Side-chain preferences of a minibinder against a Pseudomonas DUF3077 protein

A leucine in the middle of the target's helical face, met by a cluster of binder isoleucines, is the landmark of this site. The target is a DUF3077 domain-containing protein from Pseudomonas, possibly a single domain of it, and the binder is a 76-residue minibinder that lays two helices against it. All structures and binding outcomes here are computational estimates, and none has been measured.

Target sequence: MSEAIKAVSVIGNLSYAKLQPNSQRAIAVGAALELISNRVLSSASVHLSQELDNLSKYADQIQEALNTK

Starting binder: SSVKEVLIKPLHAVANNARAIIAKLKALVEEEKKEAKDGKEKKEAEEAEKKLKEIEKIIDDLDKEEEKLKEEIKKE

Predicted structure:
């Protein structure tokens, strides 16, 4: 289990909602970055610069999941 | 229970984990710069490095929130 997912699980939806907006974003960005790192390090065909262009999209999806539950 | 106290450890963990990942990816970028075959590959490596620096600034906000929560707990 990833370290970012473990930390997010401890925070939980209710505590996440009480953080400042920039901290909410930073948590999602940190989790998205771990996903990108895992893909880049596990596959020779994944380019780091191109995958980092997906960071904002991944962070949006993570934030949406944290905010709806 | 105090929501502020529950948040300190996981905020610290997210920031530390993200910084460790950034350090690993920066090392990869430096290797890509050395192995770049042409200017296009070198430019792509430099773009990745710039993106990682921007991400690091975003992660720094977690340190600021951790410190703010610690100060608020002391006042309670």
């Amino acid at each position: 289990m990833s370290e970012a997912i473990k930390a997010v699980s401890v925070i939980g939806n209710l505590s996440y909602a009480k953080l400042q907006p920039n901290s909410q974003r930073a948590i999602a960005v940190g989790a998205a970055l771990e996903l990108i790192s895992n893909r880049v390090l596990s596959s020779a065909s994944v380019h780091l610069s191109q995958e980092l262009d997906n960071l904002s999209k991944y962070a949006d999806q993570i934030q949406e999941a944290l905010n709806t539950k | 229970s105090s929501v502020k106290e529950v948040l300190i450890k996981p905020l610290h963990a997210v920031a530390n984990n993200a910084r460790a990942i950034i350090a690993k990816l920066k090392a990869l970028v430096e290797e890509e710069k050395k192995e770049a075959k042409d200017g296009k590959e070198k430019k792509e490596a430099e773009e990745a490095e710039k993106k990682l620096k921007e991400i690091e600034k975003i992660i720094d906000d977690l340190d600021k929130e951790e410190e703010k929560l610690k100060e608020e707990i002391k006042k309670e």

Each trial mutates the binder and is compared with the working design, the best so far.

Trial 1. L7Y+E47D+E65R replaces Leu7, which lies on target Ile11, Ser15 and Leu19; Glu47, near target Ser49; and Glu65, hydrogen-bonded to target Ser23. The modelled interface deteriorates sharply. Tyr7 keeps the leucine's partners, while Arg65 loses the hydrogen bond. Contacts also disappear elsewhere, so the larger side chains may shift the binder.

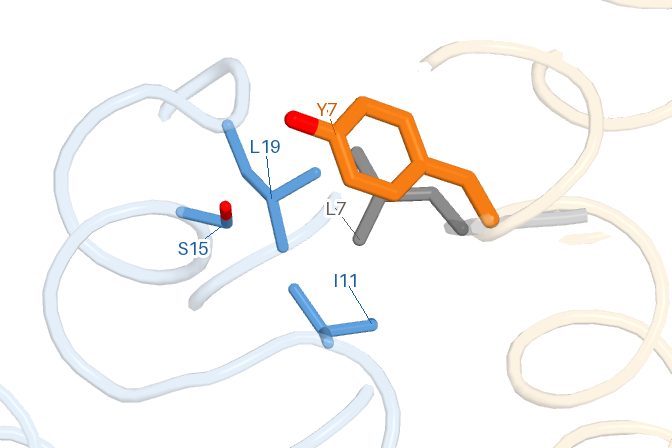
L7Y beside target Ile11, Ser15 and Leu19, with the old side chain gray, the new one orange and target residues blue. In every panel, a dashed line is a polar contact in that particular model; the description keeps to bonds found in a majority of the models.

Trial 2. A18N+I22A+E65Q changes Ala18, which grazes target Gly30 and Leu33, Ile22, which rests on that leucine, and Glu65 again. The variant is predicted to bind far worse and cannot be placed reliably. Crowding at binder position 18 or lost hydrophobic bulk at 22 could be responsible.

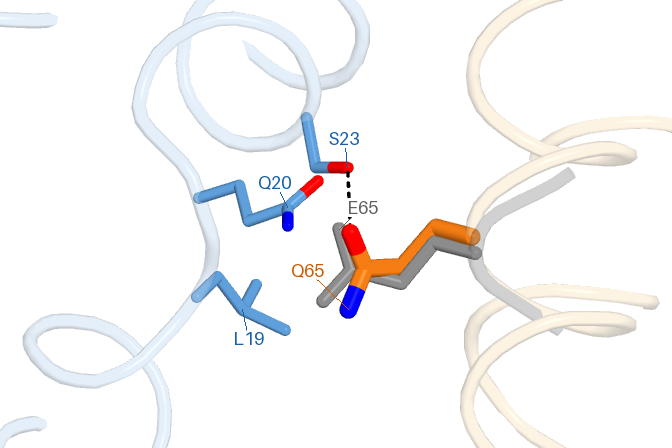
E65Q with target Leu19, Gln20 and Ser23.

Trial 3. L11A+L25Y+K68E alters Leu11, on target Leu19 and Ile27; Leu25, on target Ser37 and Leu48; and Lys68, near target Gln20. Together they are predicted to impair binding severely. Tyr25 spreads across more of the target and Glu68 gains a hydrogen bond, but Ala11 loses contact. Bulk added at one end of the helix and removed at the other may tilt it.

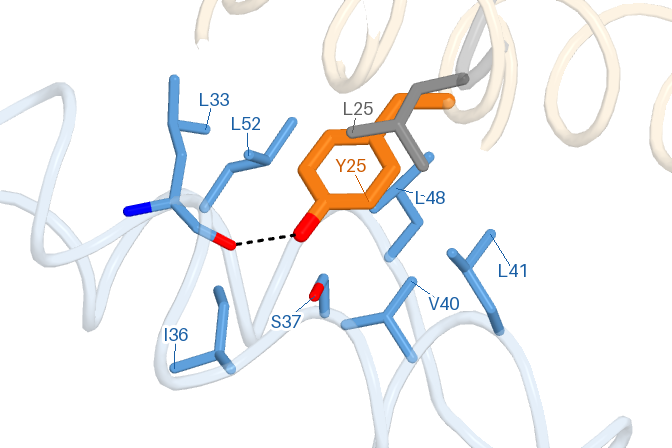
L25Y among target Leu33, Ser37, Val40, Leu41, Leu48 and Leu52.

Trial 4. I21R+A48W+L62I replaces Ile21, against target Leu33 and Glu34; Ala48, against target Leu48 and Ser49; and Leu62, against target Ser23 and Ala26. Binding is predicted to be much worse. Arg21 forms a salt bridge with target Glu34, yet binder leucines lose contact with target Leu19 and Leu48, suggesting that the bulky newcomers prop the surfaces apart.

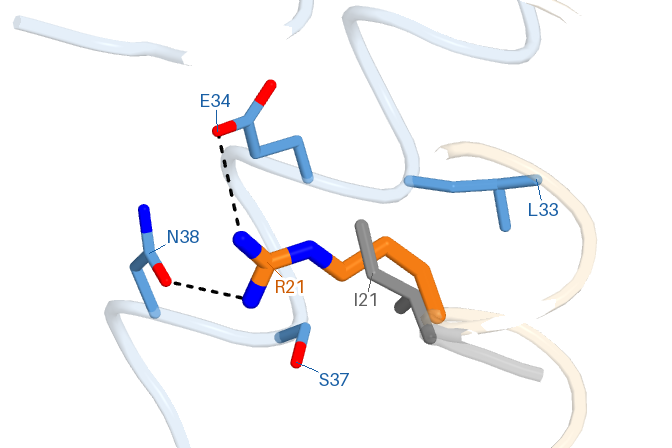
I21R with target Leu33, Glu34, Ser37 and Asn38.

Trial 5. V3S+A18T+L62E changes Val3, which brushes target Ser15 and Lys18, Ala18 opposite target Gly30, and Leu62 on target Ala26. The modelled interface deteriorates greatly. Glu62 keeps the leucine's neighbours, plausibly at the cost of partly burying a charge, and Thr18 adds bulk without new packing.

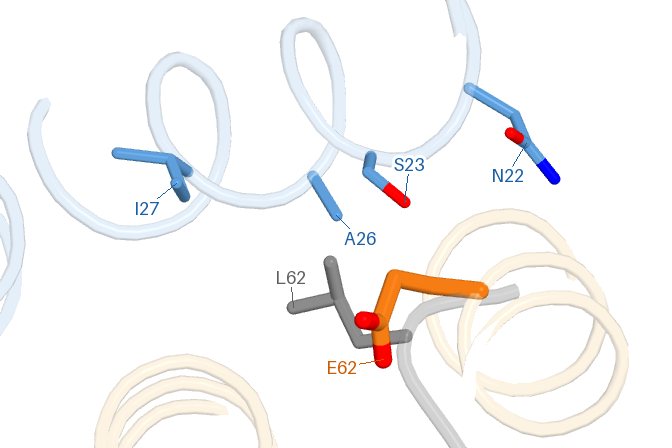
L62E beside target Asn22, Ser23, Ala26 and Ile27.

Trial 6. P10L+L25F+K51L substitutes Pro10, on target Val10 and Ile11; Leu25, on target Ser37 and Leu48; and Lys51, which hydrogen-bonds to target Ser49 and pairs with target Asp53. This combination is predicted to bind far worse. Phe25 reaches more hydrophobic surface, but Leu51 cannot make the lysine's polar bonds, probably a poor exchange.

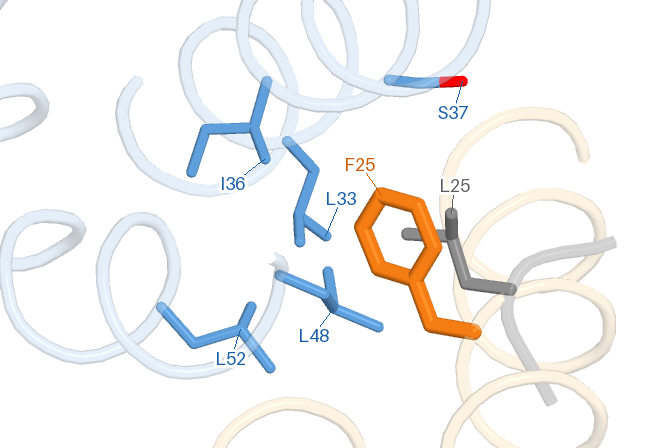
L25F among target Leu33, Ile36, Ser37, Leu48 and Leu52.

Trial 7. L7N+L28Y+D61E alters Leu7, on target Ile11, Ser15 and Leu19; Leu28, near target Val40 and Leu48; and Asp61, hydrogen-bonded to target Asn22. The mutations are predicted to impair binding. Tyr28 gains packing and Glu61 keeps the bond, but Asn7 almost leaves the surface, perhaps loosening the first helix, where Pro10 and Asn17 also lose contacts.

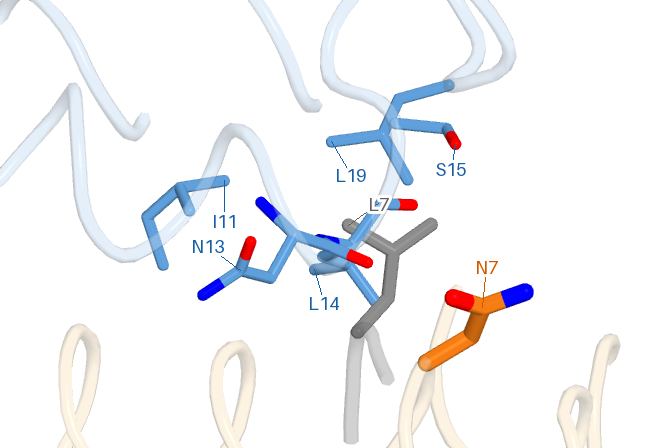
L7N with target Ile11, Leu14, Ser15 and Leu19.

Trial 8. E47Y+K51R+I59W changes Glu47 near target Ser49, the salt-bridging Lys51, and Ile59, which skims target Ala26, Val29 and Gly30. The modelled interface deteriorates. Trp59 settles onto that patch and Tyr47 hydrogen-bonds to target Asp53, but Arg51 forms no salt bridge. Positive charge alone may not reproduce the lysine's fit.

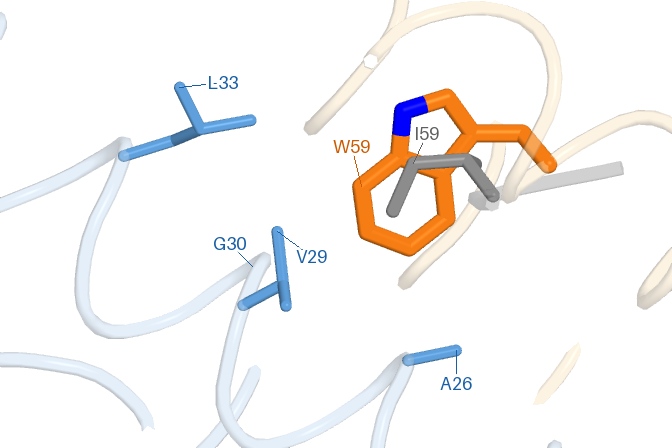
I59W against target Ala26, Val29, Gly30 and Leu33.

Trial 9. A18S+K51N+L52D replaces Ala18 near target Gly30, along with binder Lys51 and Leu52, both resting on the target's own Leu52. Predicted binding is far worse, with no dependable arrangement of the complex. A carboxylate facing a leucine is a likely burden, and asparagine cannot form the salt bridge.

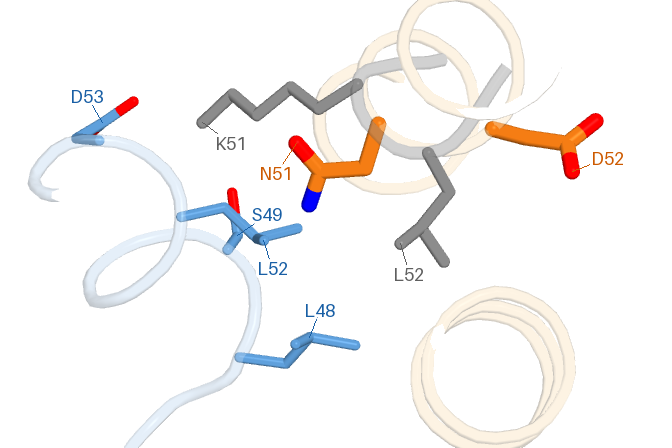
K51N+L52D laid onto the earlier design's pose, with target Leu48, Ser49, Leu52 and Asp53.

Trial 10. V3E+A48S+D61N changes Val3, near target Ser15 and Lys18; Ala48, on target Leu48 and Ser49; and Asp61, bonded to target Asn22. The variant is predicted to bind better and becomes the working design. Glu3 has no stable partner in this model, Ser48 touches only lightly, and Asn61 keeps packing without the hydrogen bond. Binder Ile21 gains target Ser37, but the contacts do not clearly explain the improvement.

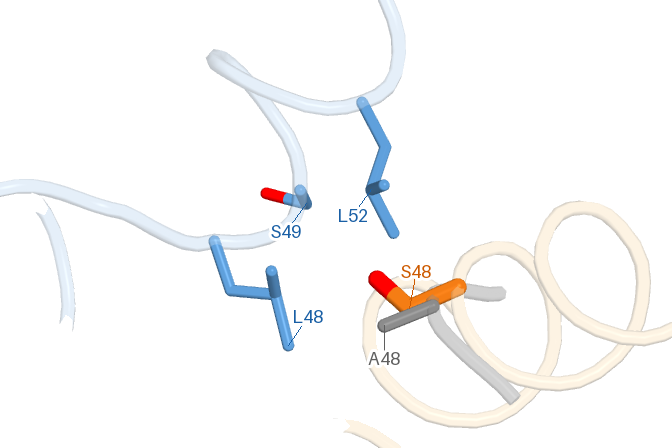
A48S beside target Leu48, Ser49 and Leu52.

Trial 11. L7T+P10N+N17T alters Leu7, now on target Ile11; Pro10, on target Ala7, Val10 and Ile11; and Asn17, on target Glu3. The modelled interface improves, and these mutations are carried forward too. Thr7 makes little contact, Asn10 retains the proline's partners, and Thr17 adds target Ala4. Binder Leu11 moves onto target Ile11 and Ile27, possibly because the helix seats differently without proline.

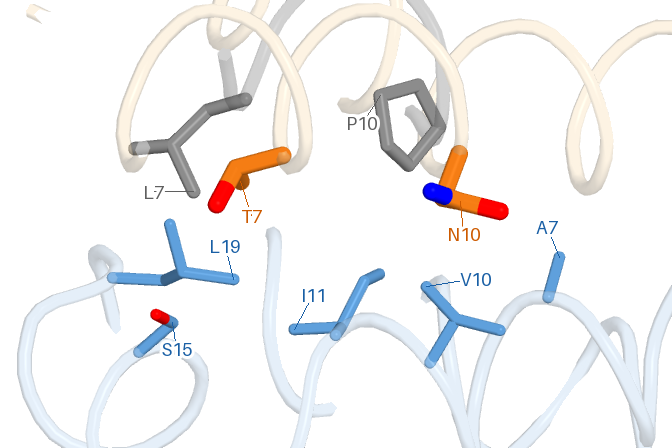
P10N+L7T with target Ala7, Val10, Ile11, Ser15 and Leu19.

Trial 12. N10S+A18R+K68R substitutes Asn10, on target Ala7, Val10 and Ile11; Ala18, near target Gly30; and Lys68, near target Gln20. The set is predicted to impair binding greatly, leaving the binder's position uncertain. Arginine at 18 is probably too large for the gap between the helices.

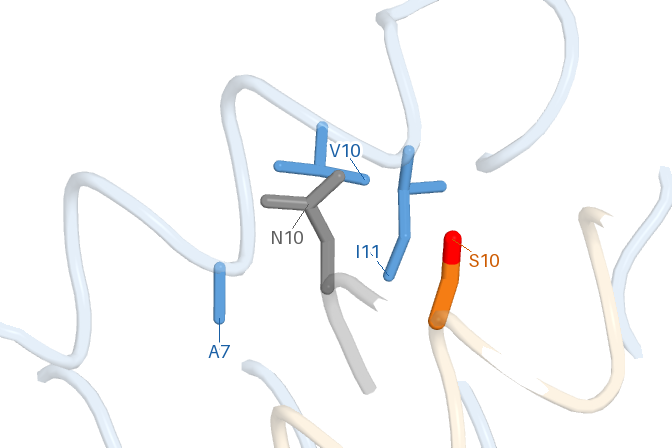
N10S beside target Ala7, Val10 and Ile11.

Trial 13. T7I+K24S+K37G changes Thr7, which brushes target Ser15 and Leu19; Lys24, near target Leu41; and Lys37, in a loop without lasting target contact. Predicted binding is essentially unchanged, and the working design stays. Ile7 gains packing on target Leu14 and Ser15, apparently of little net value at this edge.

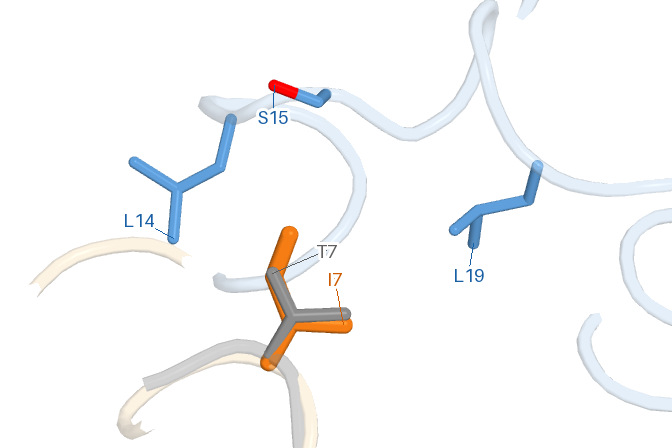
T7I with target Leu14, Ser15 and Leu19.

Trial 14. E32N+L52K+K68R replaces Glu32 and Lys68, which graze target Leu48 and Gln20 respectively, and binder Leu52, on target Leu52. The variant is predicted to bind much worse, and no trustworthy complex emerges. As in trial 9, a charge in place of the leucine pairing is the probable cause.

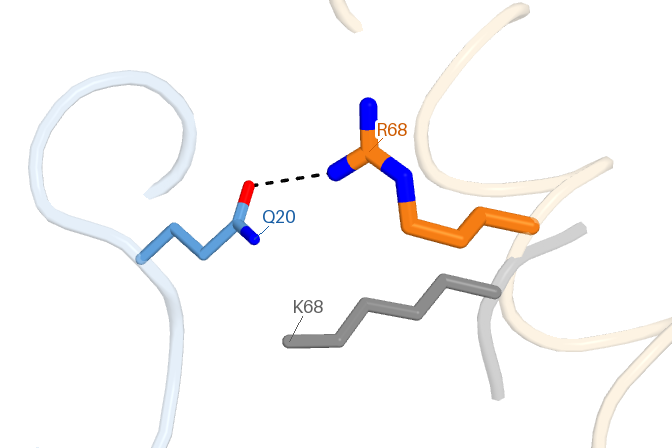
K68R beside target Gln20.

Trial 15. I22V+L62F+K68S alters Ile22 on target Leu33, Leu62 on target Ala26, and Lys68 near target Gln20. The modelled interface deteriorates severely, and new contacts cannot be assigned. Valine may underfill one site while phenylalanine overfills another, although both remain hydrophobic.

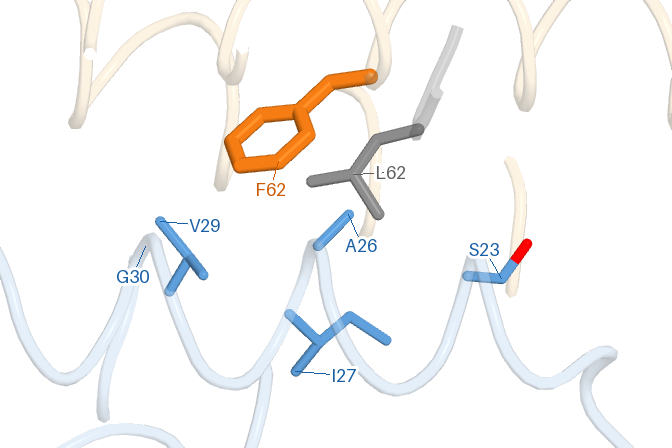
L62F with target Ser23, Ala26, Ile27, Val29 and Gly30.

Trial 16. A18L+I21F+E44L changes Ala18, opposite target Gly30; Ile21, on target Leu33, Glu34 and Ser37; and Glu44, near target Ser49. Binding is predicted to be far worse. Each new side chain finds packing, but binder Asn10 and Leu11 lose partners. Leu18, pressed against the glycine, may act as a wedge.

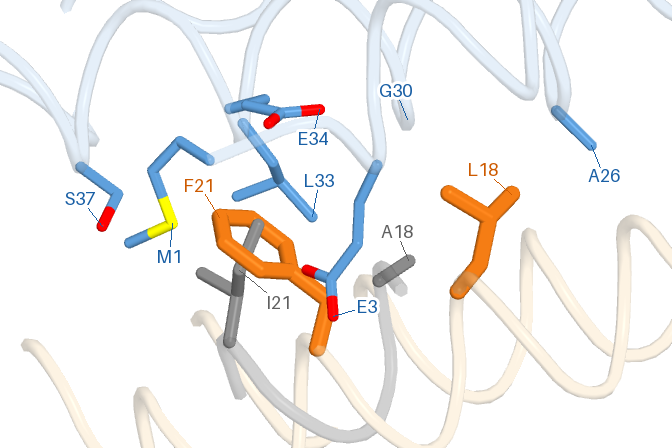
I21F+A18L among target Glu3, Gly30, Leu33, Glu34 and Ser37.

Trial 17. V14W+A18W+E65L replaces Val14 and Ala18, both lightly touching the surface around target Gly30, and Glu65, on target Leu19 and Ser23. These mutations are predicted to impair binding heavily. The tryptophans pack widely and hydrogen-bond to target Glu3 and Glu34, while binder Glu3 loses a salt bridge to target Lys18 and binder Asn10 sheds contacts. The rings seem to displace the helix.

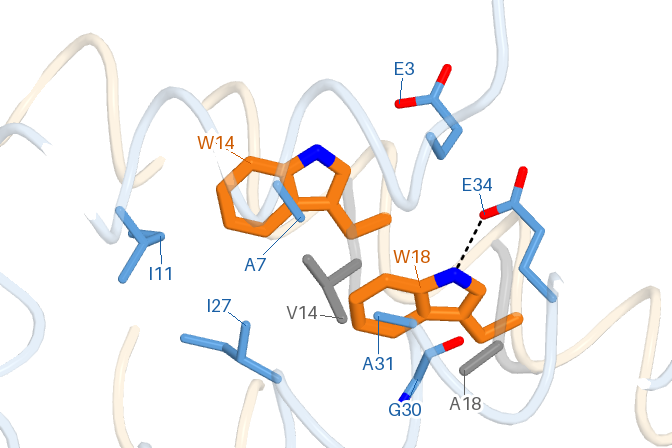
A18W+V14W with target Glu3, Ala7, Ile11, Ile27, Gly30 and Glu34.

Trial 18. L11P+E44K+L69V alters Leu11, on target Ile11 and Ile27, and Glu44 and Leu69, which skim target Ser49 and Leu19 respectively. The variant is predicted to bind far worse and has no reliable placement. Proline at 11 probably distorts the helix as well as removing hydrophobic packing.

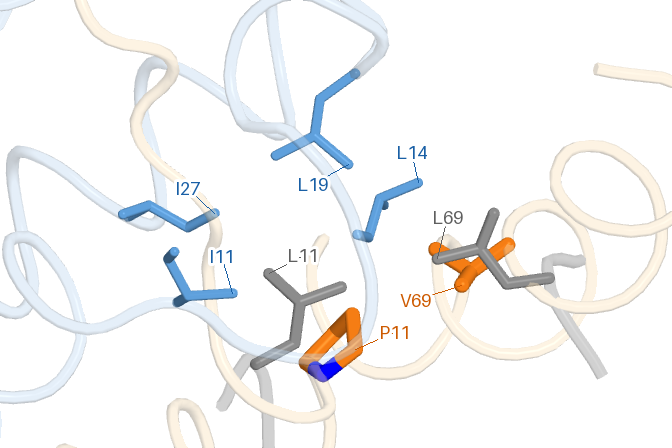
L11P+L69V beside target Ile11, Leu14, Leu19 and Ile27.

Trial 19. L11V+E44R+E65A changes Leu11 on target Ile11 and Ile27, Glu44 near target Ser49, and Glu65, bonded to target Ser23. The modelled interface holds about level, and the working design is retained. Val11 and Ala65 make only light contact, while Arg44 lies against target Ser49. Either the lost hydrogen bond matters little or new packing compensates.

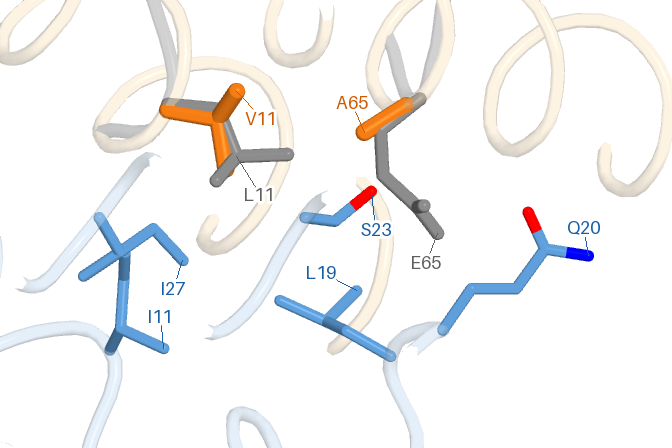
L11V+E65A with target Ile11, Leu19, Gln20, Ser23 and Ile27.

The best design overall comes from trial 11. It carries V3E+L7T+P10N+N17T+A48S+D61N, has a confidently modelled interface, and is predicted to bind better than the start.

Final binder: SSEKEVTIKNLHAVANTARAIIAKLKALVEEEKKEAKDGKEKKEAEESEKKLKEIEKIIDNLDKEEEKLKEEIKKE

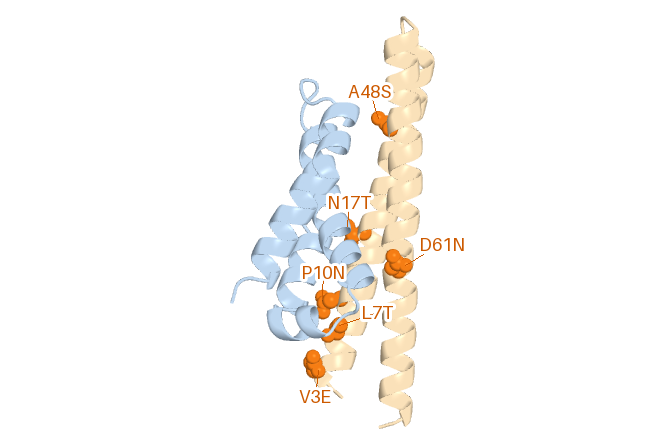
The final complex, with the target pale blue, the binder pale orange and side chains that differ from the start as orange spheres.

Because mutations always come in groups, preferences at single positions are inferences. The predictions favor an aliphatic core: binder Ile21, Ile22 and Ile55 around target Leu33, binder Leu25 and Leu28 on target Leu48, and binder Leu52 on target Leu52. Binder Ile58 and Leu62 extend it over target Ala26, and binder Leu11 over target Ile11 and Ile27. At the rim they favor polar side chains, with binder Lys51 paired to target Asp53, binder Glu3 to target Lys18, and Asn10, Thr17 and Asn61 of the binder lying against the surface. Binder positions 7 and 65 allow some latitude.

Opposite target Gly30, the predictions favor keeping binder Ala18, since every variant that replaces it fares far worse. They disfavor charge at binder positions 52 and 62, shorter side chains at 22, proline at 11, and aromatic rings at 21 and 25. This face appears to want small and medium side chains that let the helices lie close, even where larger ones would touch more of the target.